Mutations in a minibinder against Flavihumibacter sigma70

The target was the RNA polymerase sigma70 factor from Flavihumibacter.

Target sequence: MNEQEFIAALKDHEGIIHKVCNMYQQDISLHEDLFQEIVYNAWKGIGSFRGDARFSTWLYRVALNTAISFYRREKRDRLAESHIGMETHFDPGNQSADPLQTLYHAIGELSRVDKALVMLYLEEYNYDEMSQLLGISPNLVAVRMSRIREKLRKIITHLKLQE

Starting binder sequence: PTEEEVKAKAQEYVEAAKAGAPAGTMRRLGKVLAKETEEVAAVTKDKEDKALFSLMAQALKMVANGEKMPKVLPGLILLLFLLIPPQ

Here is the predicted structure of the unmutated complex.
């Protein structure tokens, strides 16, 4: 795939990159940094794309792997600066009436791998596809998805009961 | 409506959104789904299930009122299917 073909394919699937960035980095300044790193890693890795999977699936793999590594670096930097990264989630001050903020908060409590599993579930990948994309066993995917369900149900119920 | 009927309509909503259905169609489907989801939430006894259906109904109402973009709903609906166990 040449550079022009890559740019066209990337533009056609740019929404994938934005979805991953929004899941992992809520700070707009770090969003752009993660976006650029995903694009860079996709270009570096395009020679490994053989067309045996959809470009969107391959791009998800690149984007999620990049974000997991990027999130790990960003978490370390927050701890070193000793300020709370919770400010990266803009809160409009209308807490009880915003169901999307409730869900967003609950997802924010998940580990980096569990966030990736939720993202892939939302893109309707089955557990075997999730296993291949993330390099974890199908049994571990099943166990983590069950724990994600339990954790998210508890967090959401707790937040709704505060109303 | 039953939980199964609401889930079936929510799946229709997700499929219509993926197919690029016109905005008027999406508003009509969303309004019906919001009302029916609220009715299911009202009669649901399990506290966690009730909270989840209430969350879905609230989001559907916000989109119907123009307070949120319609594109956020398919992901929310799919996630709630994960969280609400099958009958």
């Amino acid at each position: 795939m040449n550079e022009q073909e890559f740019i066209a394919a990337l533009k056609d699937h740019e929404g994938i990159i934005h979805k991953v960035c929004n899941m992992y980095q809520q700070d707009i300044s770090l969003h752009e940094d993660l976006f650029q790193e995903i694009v860079y890693n996709a270009w570096k890795g395009i020679g490994s794309f053989r067309g045996d999977a959809r470009f969107s699936t391959w791009l998800y793999r690149v984007a999620l792997n990049t974000a997991i590594s990027f999130y790990r670096r960003e978490k370390r930097d927050r701890l070193a600066e000793s300020h709370i990264g919770m400010e990266t989630h803009f809160d409009p001050g209308n807490q009880s009436a915003d169901p999307l903020q409730t869900l967003y908060h609950a997802i924010g409590e998940l580990s980096r791998v569990d966030k990736a599993l939720v993202m892939l579930y939302l893109e309707e990948y089955n557990y075997d596809e999730m296993s291949q994309l993330l390099g974890i066993s199908p049994n571990l995917v099943a166990v983590r998805m069950s724990r994600i369900r339990e954790k998210l149900r508890k967090i959401i119920t707790h937040l709704k009961l505060q109303e | 409506p039953t939980e199964e009927e609401v889930k079936a309509k929510a799946q229709e909503y997700v499929e219509a959104a993926k197919a690029g259905a016109p905005a008027g169609t999406m508003r009509r489907l969303g309004k019906v789904l919001a009302k029916e989801t609220e009715e299911v939430a009202a009669v649901t006894k399990d506290k966690e299930d009730k909270a989840l259906f209430s969350l879905m109904a609230q989001a559907l109402k916000m989109v119907a009122n123009g307070e949120k973009m319609p594109k956020v709903l398919p992901g929310l609906i799919l996630l709630l299917f994960l969280l609400i166990p099958p009958q």

All structures and binding changes came from a model's predictions for each variant, and none was measured.

Round 1. The starting design, the first baseline, received D49V, L52T and L83E. In binder helix 3, D49 had formed a salt bridge with target R153, and L52 had rested on target R153 and I156. In helix 4, L83 had lain against target R149, L152 and R153. The set was predicted to be roughly neutral for binding and was not kept. T52 still met target R153, but V49 and E83 made only glancing contact. The binder shifted, losing salt bridges while gaining packing against target Y121, L122 and I156, which may have offset the loss.

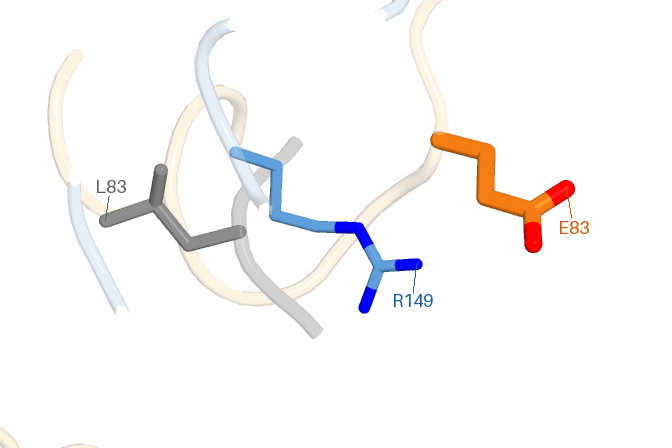
L83E beside target R149, with the old binder laid onto the new pose, the old side chain in gray, the new one in orange and the target residue in blue. Here and below, any dashes link polar atoms that lie close in one sampled model; the description keeps to bonds found in a majority of the models.

Round 2. L52Q alone replaced the binder leucine that touched target R153 and I156. After this mutation, predicted affinity was far higher, and the variant became the baseline. Q52 lay against target R153, and the binder settled differently, bringing its M62 and K71 onto target L100 and its I77 onto target Y121. Binder L82 now occupied the target patch of R149, L152 and R153, formerly held by binder L83. The gain probably came from this repositioning more than from any contact of the glutamine itself.

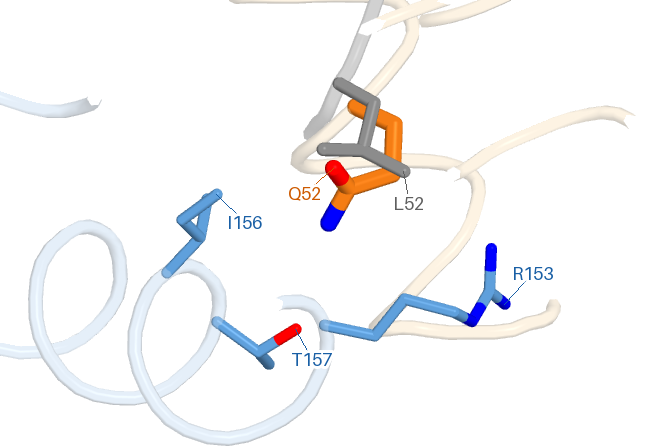
L52Q with target R153, I156 and T157.

Round 3. L76M changed a helix 4 leucine that had no consistent target contact in the new baseline. Predicted affinity held at about the same level, and the mutation was not kept. M76 also found no lasting partner, although binder L55 gained contact with target I156. Exchanging similar hydrophobic side chains outside the contact surface probably mattered little.

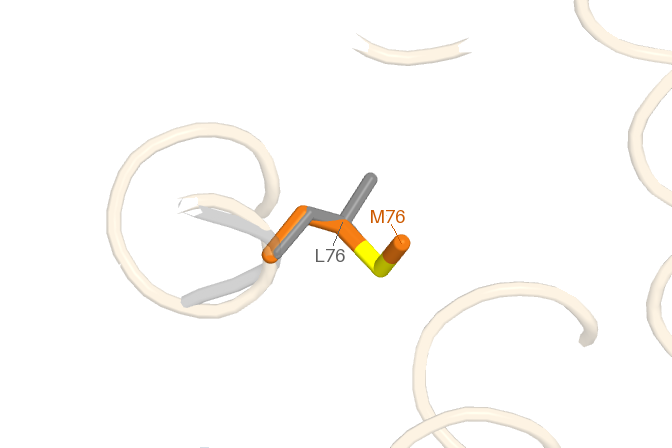
L76M, with no target residue near enough to be drawn.

Round 4. Q52N, L55F and L82F were made together. Binder Q52 had touched target R153, and L55 had touched target P99, T102 and K160. Binder L82 had rested on target R149, L152 and R153, its backbone hydrogen-bonded to both arginines. The variant was expected to bind less tightly than the baseline and was dropped. N52 hydrogen-bonded to target T157 and the R153 backbone, and F55 reached target L103 and I156. F82 moved toward target Y121, M145 and I148, leaving L152 and R153. The larger rings may have displaced a better-fitting arrangement, but no single mutation could be blamed.

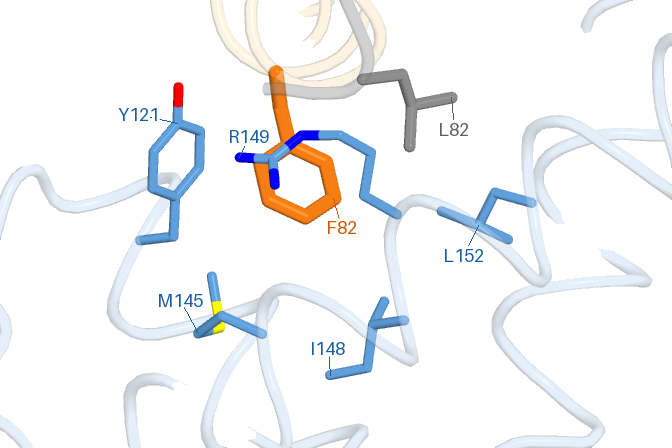
L82F with target Y121, M145, I148, R149 and L152, the old binder laid onto the new pose.

Round 5. The binder received A21E, I77K and I84G. I77, in helix 4, had lain against target Y121 and L122. Of the two loop residues, A21 had no regular contact and I84 only grazed target R149. The combination was a predicted winner for binding and became the baseline, with L52Q retained. K77 formed a salt bridge with target E124 and a hydrogen bond to the target L122 backbone, and binder L55 gained target I156. E21 and G84 added no contacts. The lysine's positive amine, suited to both an acid and a backbone carbonyl, was the likeliest explanation, though it was not tested alone.

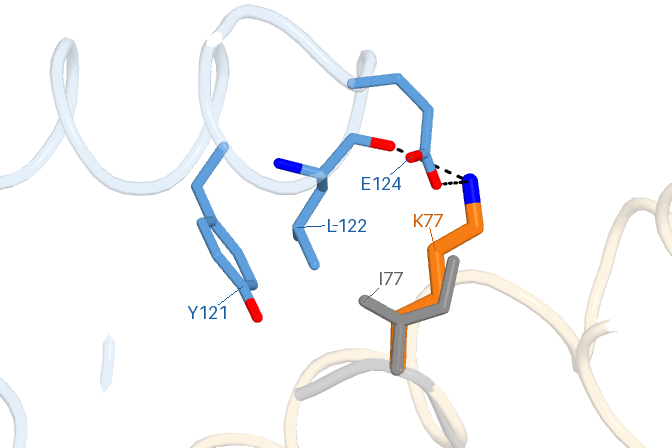
I77K with target Y121, L122 and E124.

Round 6. K71M, L82K and L83Q altered helix 4. Binder K71 had touched target L100, L82 had covered target R149, L152 and R153, and L83 had brushed the two arginines. After these mutations, predicted affinity was far lower, and the baseline stood. The binder could not be placed reliably, so new contacts were unknown. A lysine between two target arginines would plausibly bring repulsion and weaken hydrophobic packing, although the other mutations may have contributed.

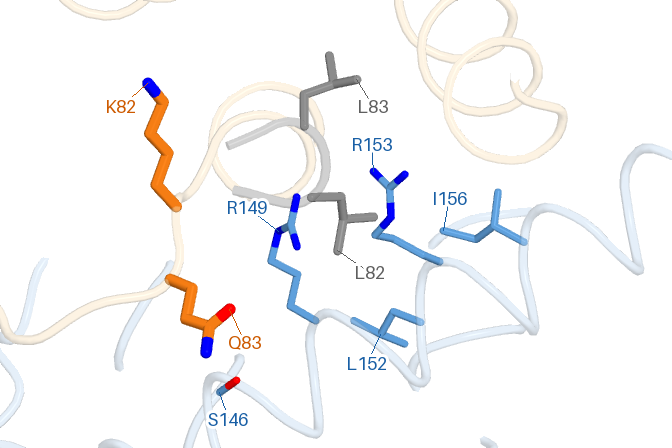
L82K and L83Q laid onto the earlier design's pose, with target S146, R149, L152, R153 and I156.

Round 7. Q11E, Q52A and K77I were combined. Binder Q11, in helix 1, had no stable contact, and Q52 by now only skimmed target R153, I156 and T157. Binder K77 had bonded to target L122 and E124. Computed affinity decreased sharply as a result, and the set was discarded. Neither E11 nor I77 held on to the target, and A52 scarcely reached target R153. The binder moved, also losing the salt bridges from its K18 to target E124 and its D46 to target R153. Removing the lysine and shortening residue 52 may together have unsettled its position.

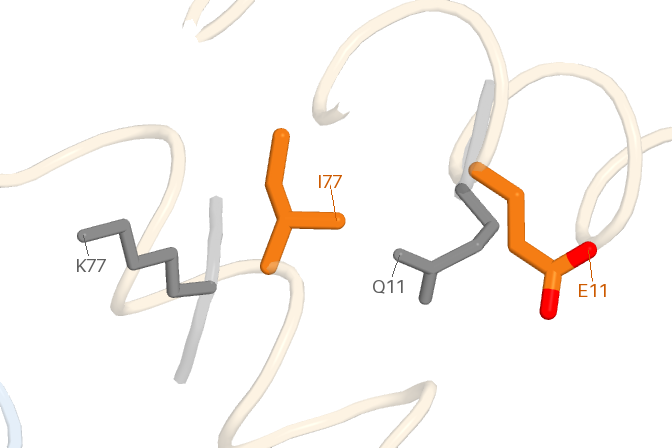
K77I and Q11E, with the old binder laid onto the new pose and no target residue near enough to be drawn.

Round 8. The mutations were Q52E, L78V and L82D. Binder Q52 had lightly touched target R153, I156 and T157, L78 had rested on target L103 and I107, and L82 on target R149, L152 and R153. The variant was expected to bind far less tightly than the baseline and was not kept. No dependable bound arrangement emerged. Although acids might seem to suit the nearby arginines, any attraction apparently could not make up for replacing two packed leucines with shorter, less helix-friendly residues. The individual effects were unresolved.

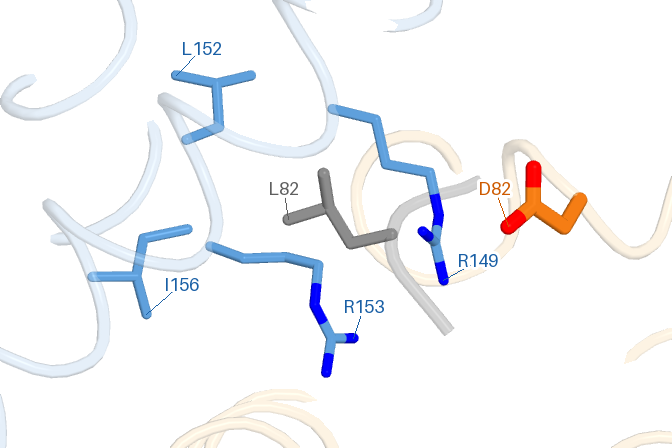
L82D laid onto the earlier design's pose, with target R149, L152, R153 and I156.

Round 9. E48W, K71R and L78V came together. Binder E48 had formed a salt bridge with target R153 and touched T157, K71 had met target L100, and L78 had met target L103 and I107. The set was a predicted loser for binding and was dropped. W48 spread over target R153, K154 and T157 without the salt bridge, while R71 added one to target D98. V78 touched target L122 instead of its former partners, and binder D46 lost target R153. Weaker hydrophobic packing and lost charge pairing may have outweighed the additions.

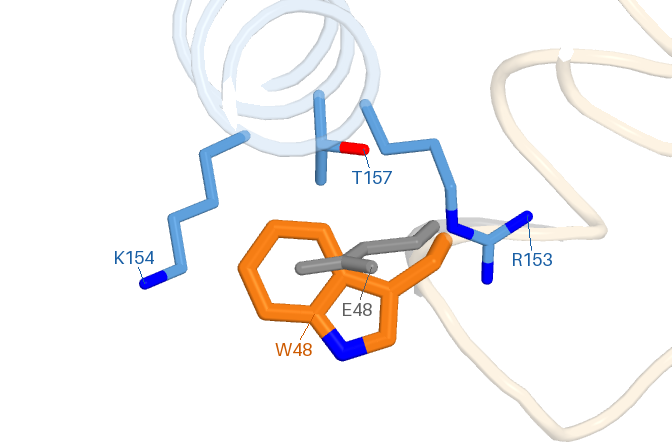
E48W with target R153, K154 and T157.

Round 10. G30A accompanied Q52A and K77I. Binder G30, in helix 2, had no persistent contact, Q52 had grazed target R153, I156 and T157, and K77 had bonded to target L122 and E124. After the mutations, modelled affinity was far lower, and the baseline stayed. A30 and I77 made no lasting contact, and the binder shifted, again losing its K18 and D46 salt bridges. The resemblance to round 7 implicated the shared pair, Q52A and K77I, without separating the two.

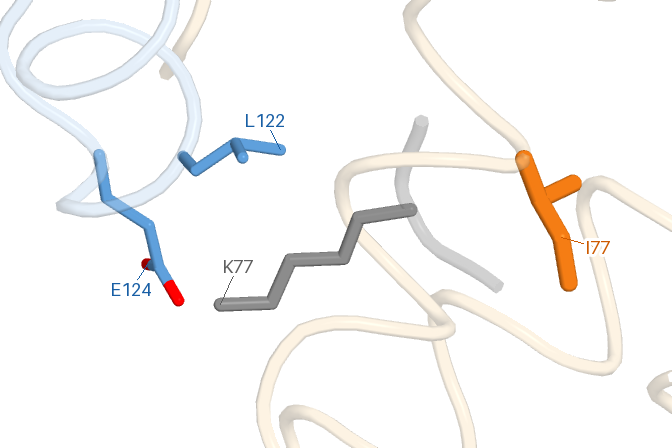
K77I with target L122 and E124.

Round 11. K47R replaced a helix 3 lysine that only just reached target T157. Predicted affinity was essentially unchanged as a result, and the mutation was not kept. R47 brushed target T157 and L161. This position at the rim seemed to accept either positive side chain.

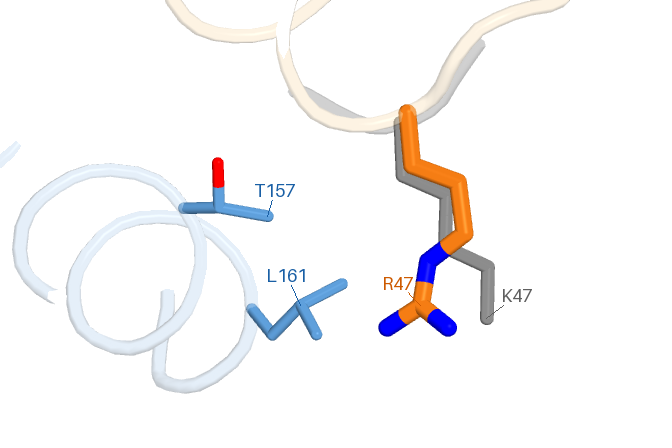
K47R with target T157 and L161.

Round 12. D49N removed the charge from a binder aspartate that had paired with target R153. The variant was expected to bind about as well as the baseline, which was retained. N49 hydrogen-bonded to the same arginine. With binder D46 and E48 still supplying negative charge, a neutral polar partner was probably sufficient.

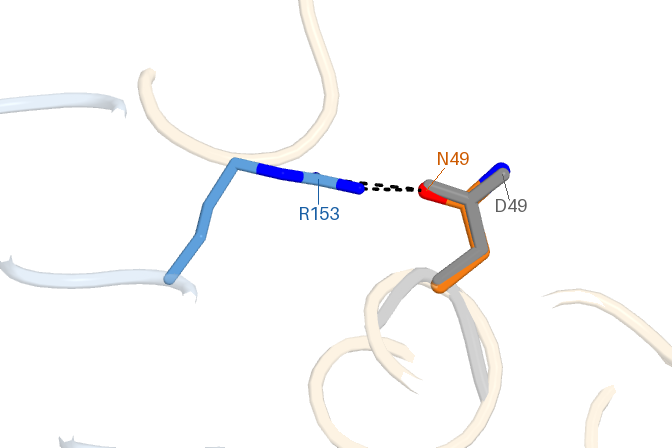
D49N with target R153.

Round 13. L78P alone changed the helix 4 leucine that lay against target L103 and I107. It was a predicted loser for binding by a large margin and was discarded. P78 touched target L103 and L122 but no longer I107. Elsewhere, binder D46 lost its salt bridge to target R153, and binder L55 left target K160. Proline has less reach than leucine and lacks the backbone amide hydrogen used in a helix, so it probably disturbed both packing and helix shape.

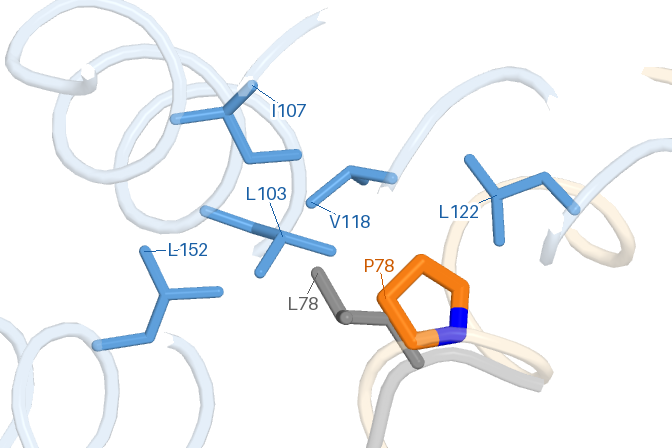
L78P with target L103, I107, V118, L122 and L152.

Round 14. The binder received A59M, F81L and L82E. A59 had grazed target P99, F81 had rested on target Y121, M145 and R149, and L82 on target R149, L152 and R153. Afterward, predicted affinity was lower, and the set was not kept. M59 gained packing on target P99, L100 and L103. L81 and E82 preserved their backbone hydrogen bonds, but both stopped packing against target R149. Uncovering that arginine may have cost more than the methionine added.

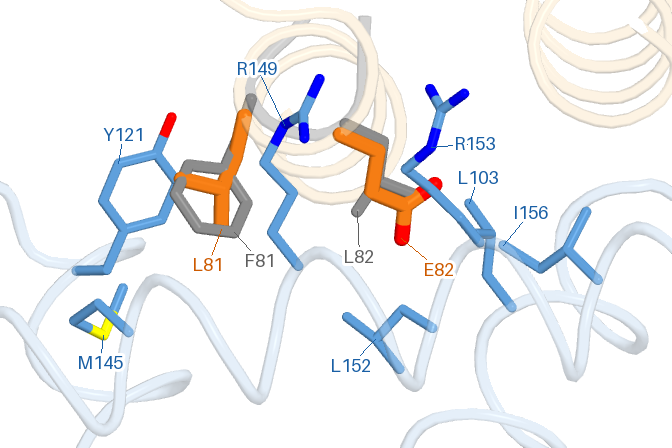
L82E and F81L with target L103, Y121, M145, R149, L152, R153 and I156.

Round 15. Q52I, L55S and K77E were tested together. Binder Q52 had skimmed target R153, I156 and T157, L55 had spanned target P99, T102, I156 and K160, and K77 had bonded to target L122 and E124. Computed affinity decreased as a result, and the baseline remained. I52 lay against target R153, S55 kept only target P99, and E77 touched target L122 without either polar bond. The small serine and the charge reversal near target E124 were both plausible causes.

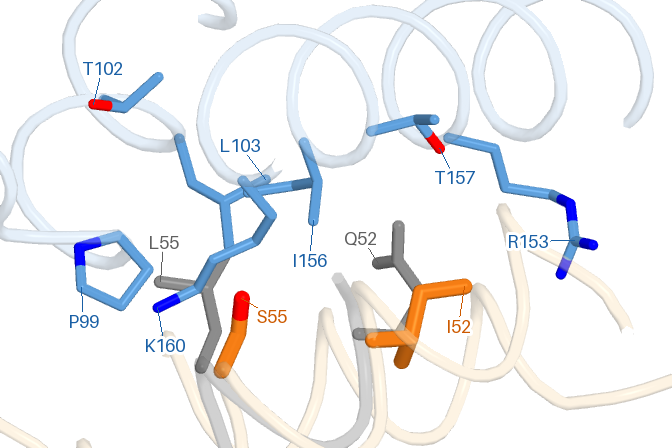
L55S and Q52I with target P99, T102, L103, R153, I156, T157 and K160.

Round 16. V72I enlarged a helix 4 valine that had marginal contact with target L100. The variant was expected to bind about as tightly as the baseline and was not adopted. I72 made fuller contact with target L100, but binder M62 lost that same partner, and binder A51 and L55 lost target T157 and I156, respectively. The extra carbon seemed only to redistribute the packing.

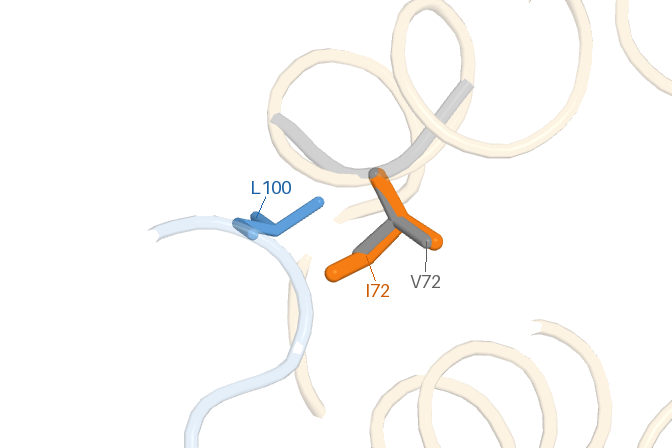
V72I with target L100.

Round 17. E48A shortened the binder glutamate that had paired with target R153 and touched T157. It was predicted to be about neutral for binding and was not kept. A48 still touched target R153, and binder Q52 gained a hydrogen bond to that arginine. This bond and the remaining acids may have compensated for the missing salt bridge.

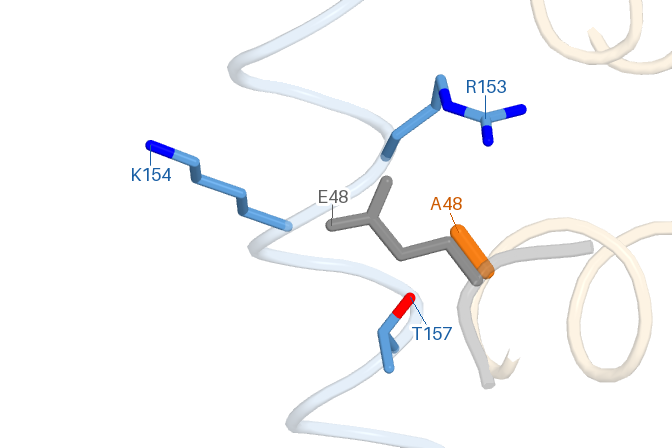
E48A with target R153, K154 and T157.

Round 18. Q58D changed a helix 3 glutamine that rested on target P99. After the mutation, predicted affinity was about the same, and the baseline stood. D58 kept the proline contact and added a salt bridge to target K160. The contacts did not explain why this brought no gain.

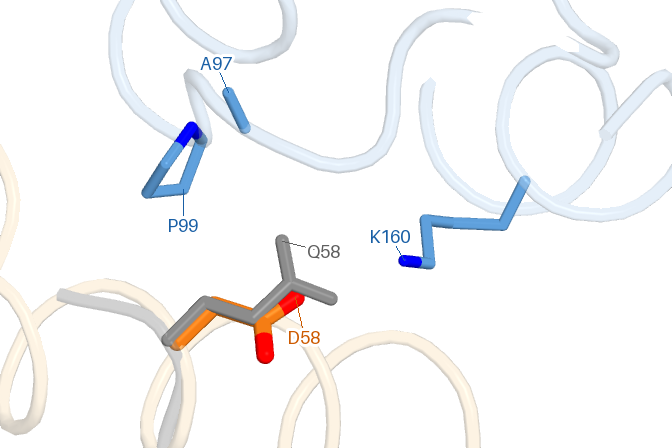
Q58D with target A97, P99 and K160.

The best design was the round 5 variant, carrying A21E, L52Q, I77K and I84G. It was predicted to bind far better than the starting design, and its interface was modelled with confidence.

Final binder sequence: PTEEEVKAKAQEYVEAAKAGEPAGTMRRLGKVLAKETEEVAAVTKDKEDKAQFSLMAQALKMVANGEKMPKVLPGLKLLLFLLGPPQ

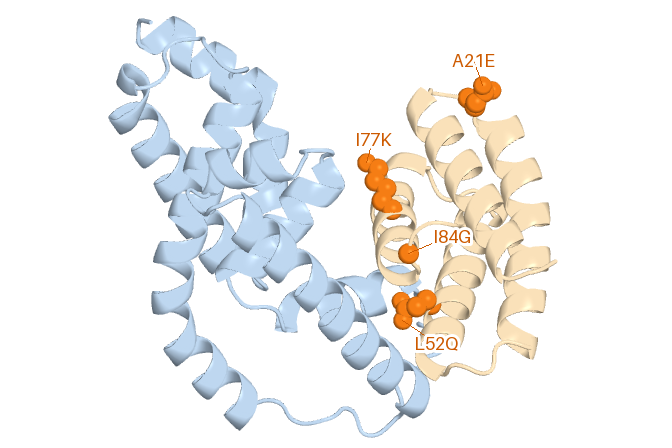
The whole final complex, with the target in pale blue, the binder in pale orange and the side chains that differ from the start as orange spheres.

The predictions favored a binder with a hydrophobic face on helix 4: L78 on target L103 and I107, L79 on target L103, F81 on target Y121, M145 and R149, and L82 on target R149, L152 and R153. The binder backbone at 81 and 82 also hydrogen-bonded to this arginine patch. Helix 3 added L55 across target P99, T102, I156 and K160, and M62 on target P99 and L100. Among polar binder residues, glutamine at 52 gave the only gain traced to a single mutation, and lysine at 77, facing target E124, was supported by several combined changes. Binder acids at 46, 48 and 49 surrounded target R153, although the charge at either 48 or 49 could be spared.

The predictions clearly disfavored proline at binder position 78 and the pairing of alanine at 52 with isoleucine at 77. On the weaker evidence of other combined mutations, they also argued against charged or aromatic residues at 82, valine at 78, leucine at 81, serine or phenylalanine at 55, and an acid at 77. Extra contacts from binder positions 47, 58 and 72 brought no predicted benefit.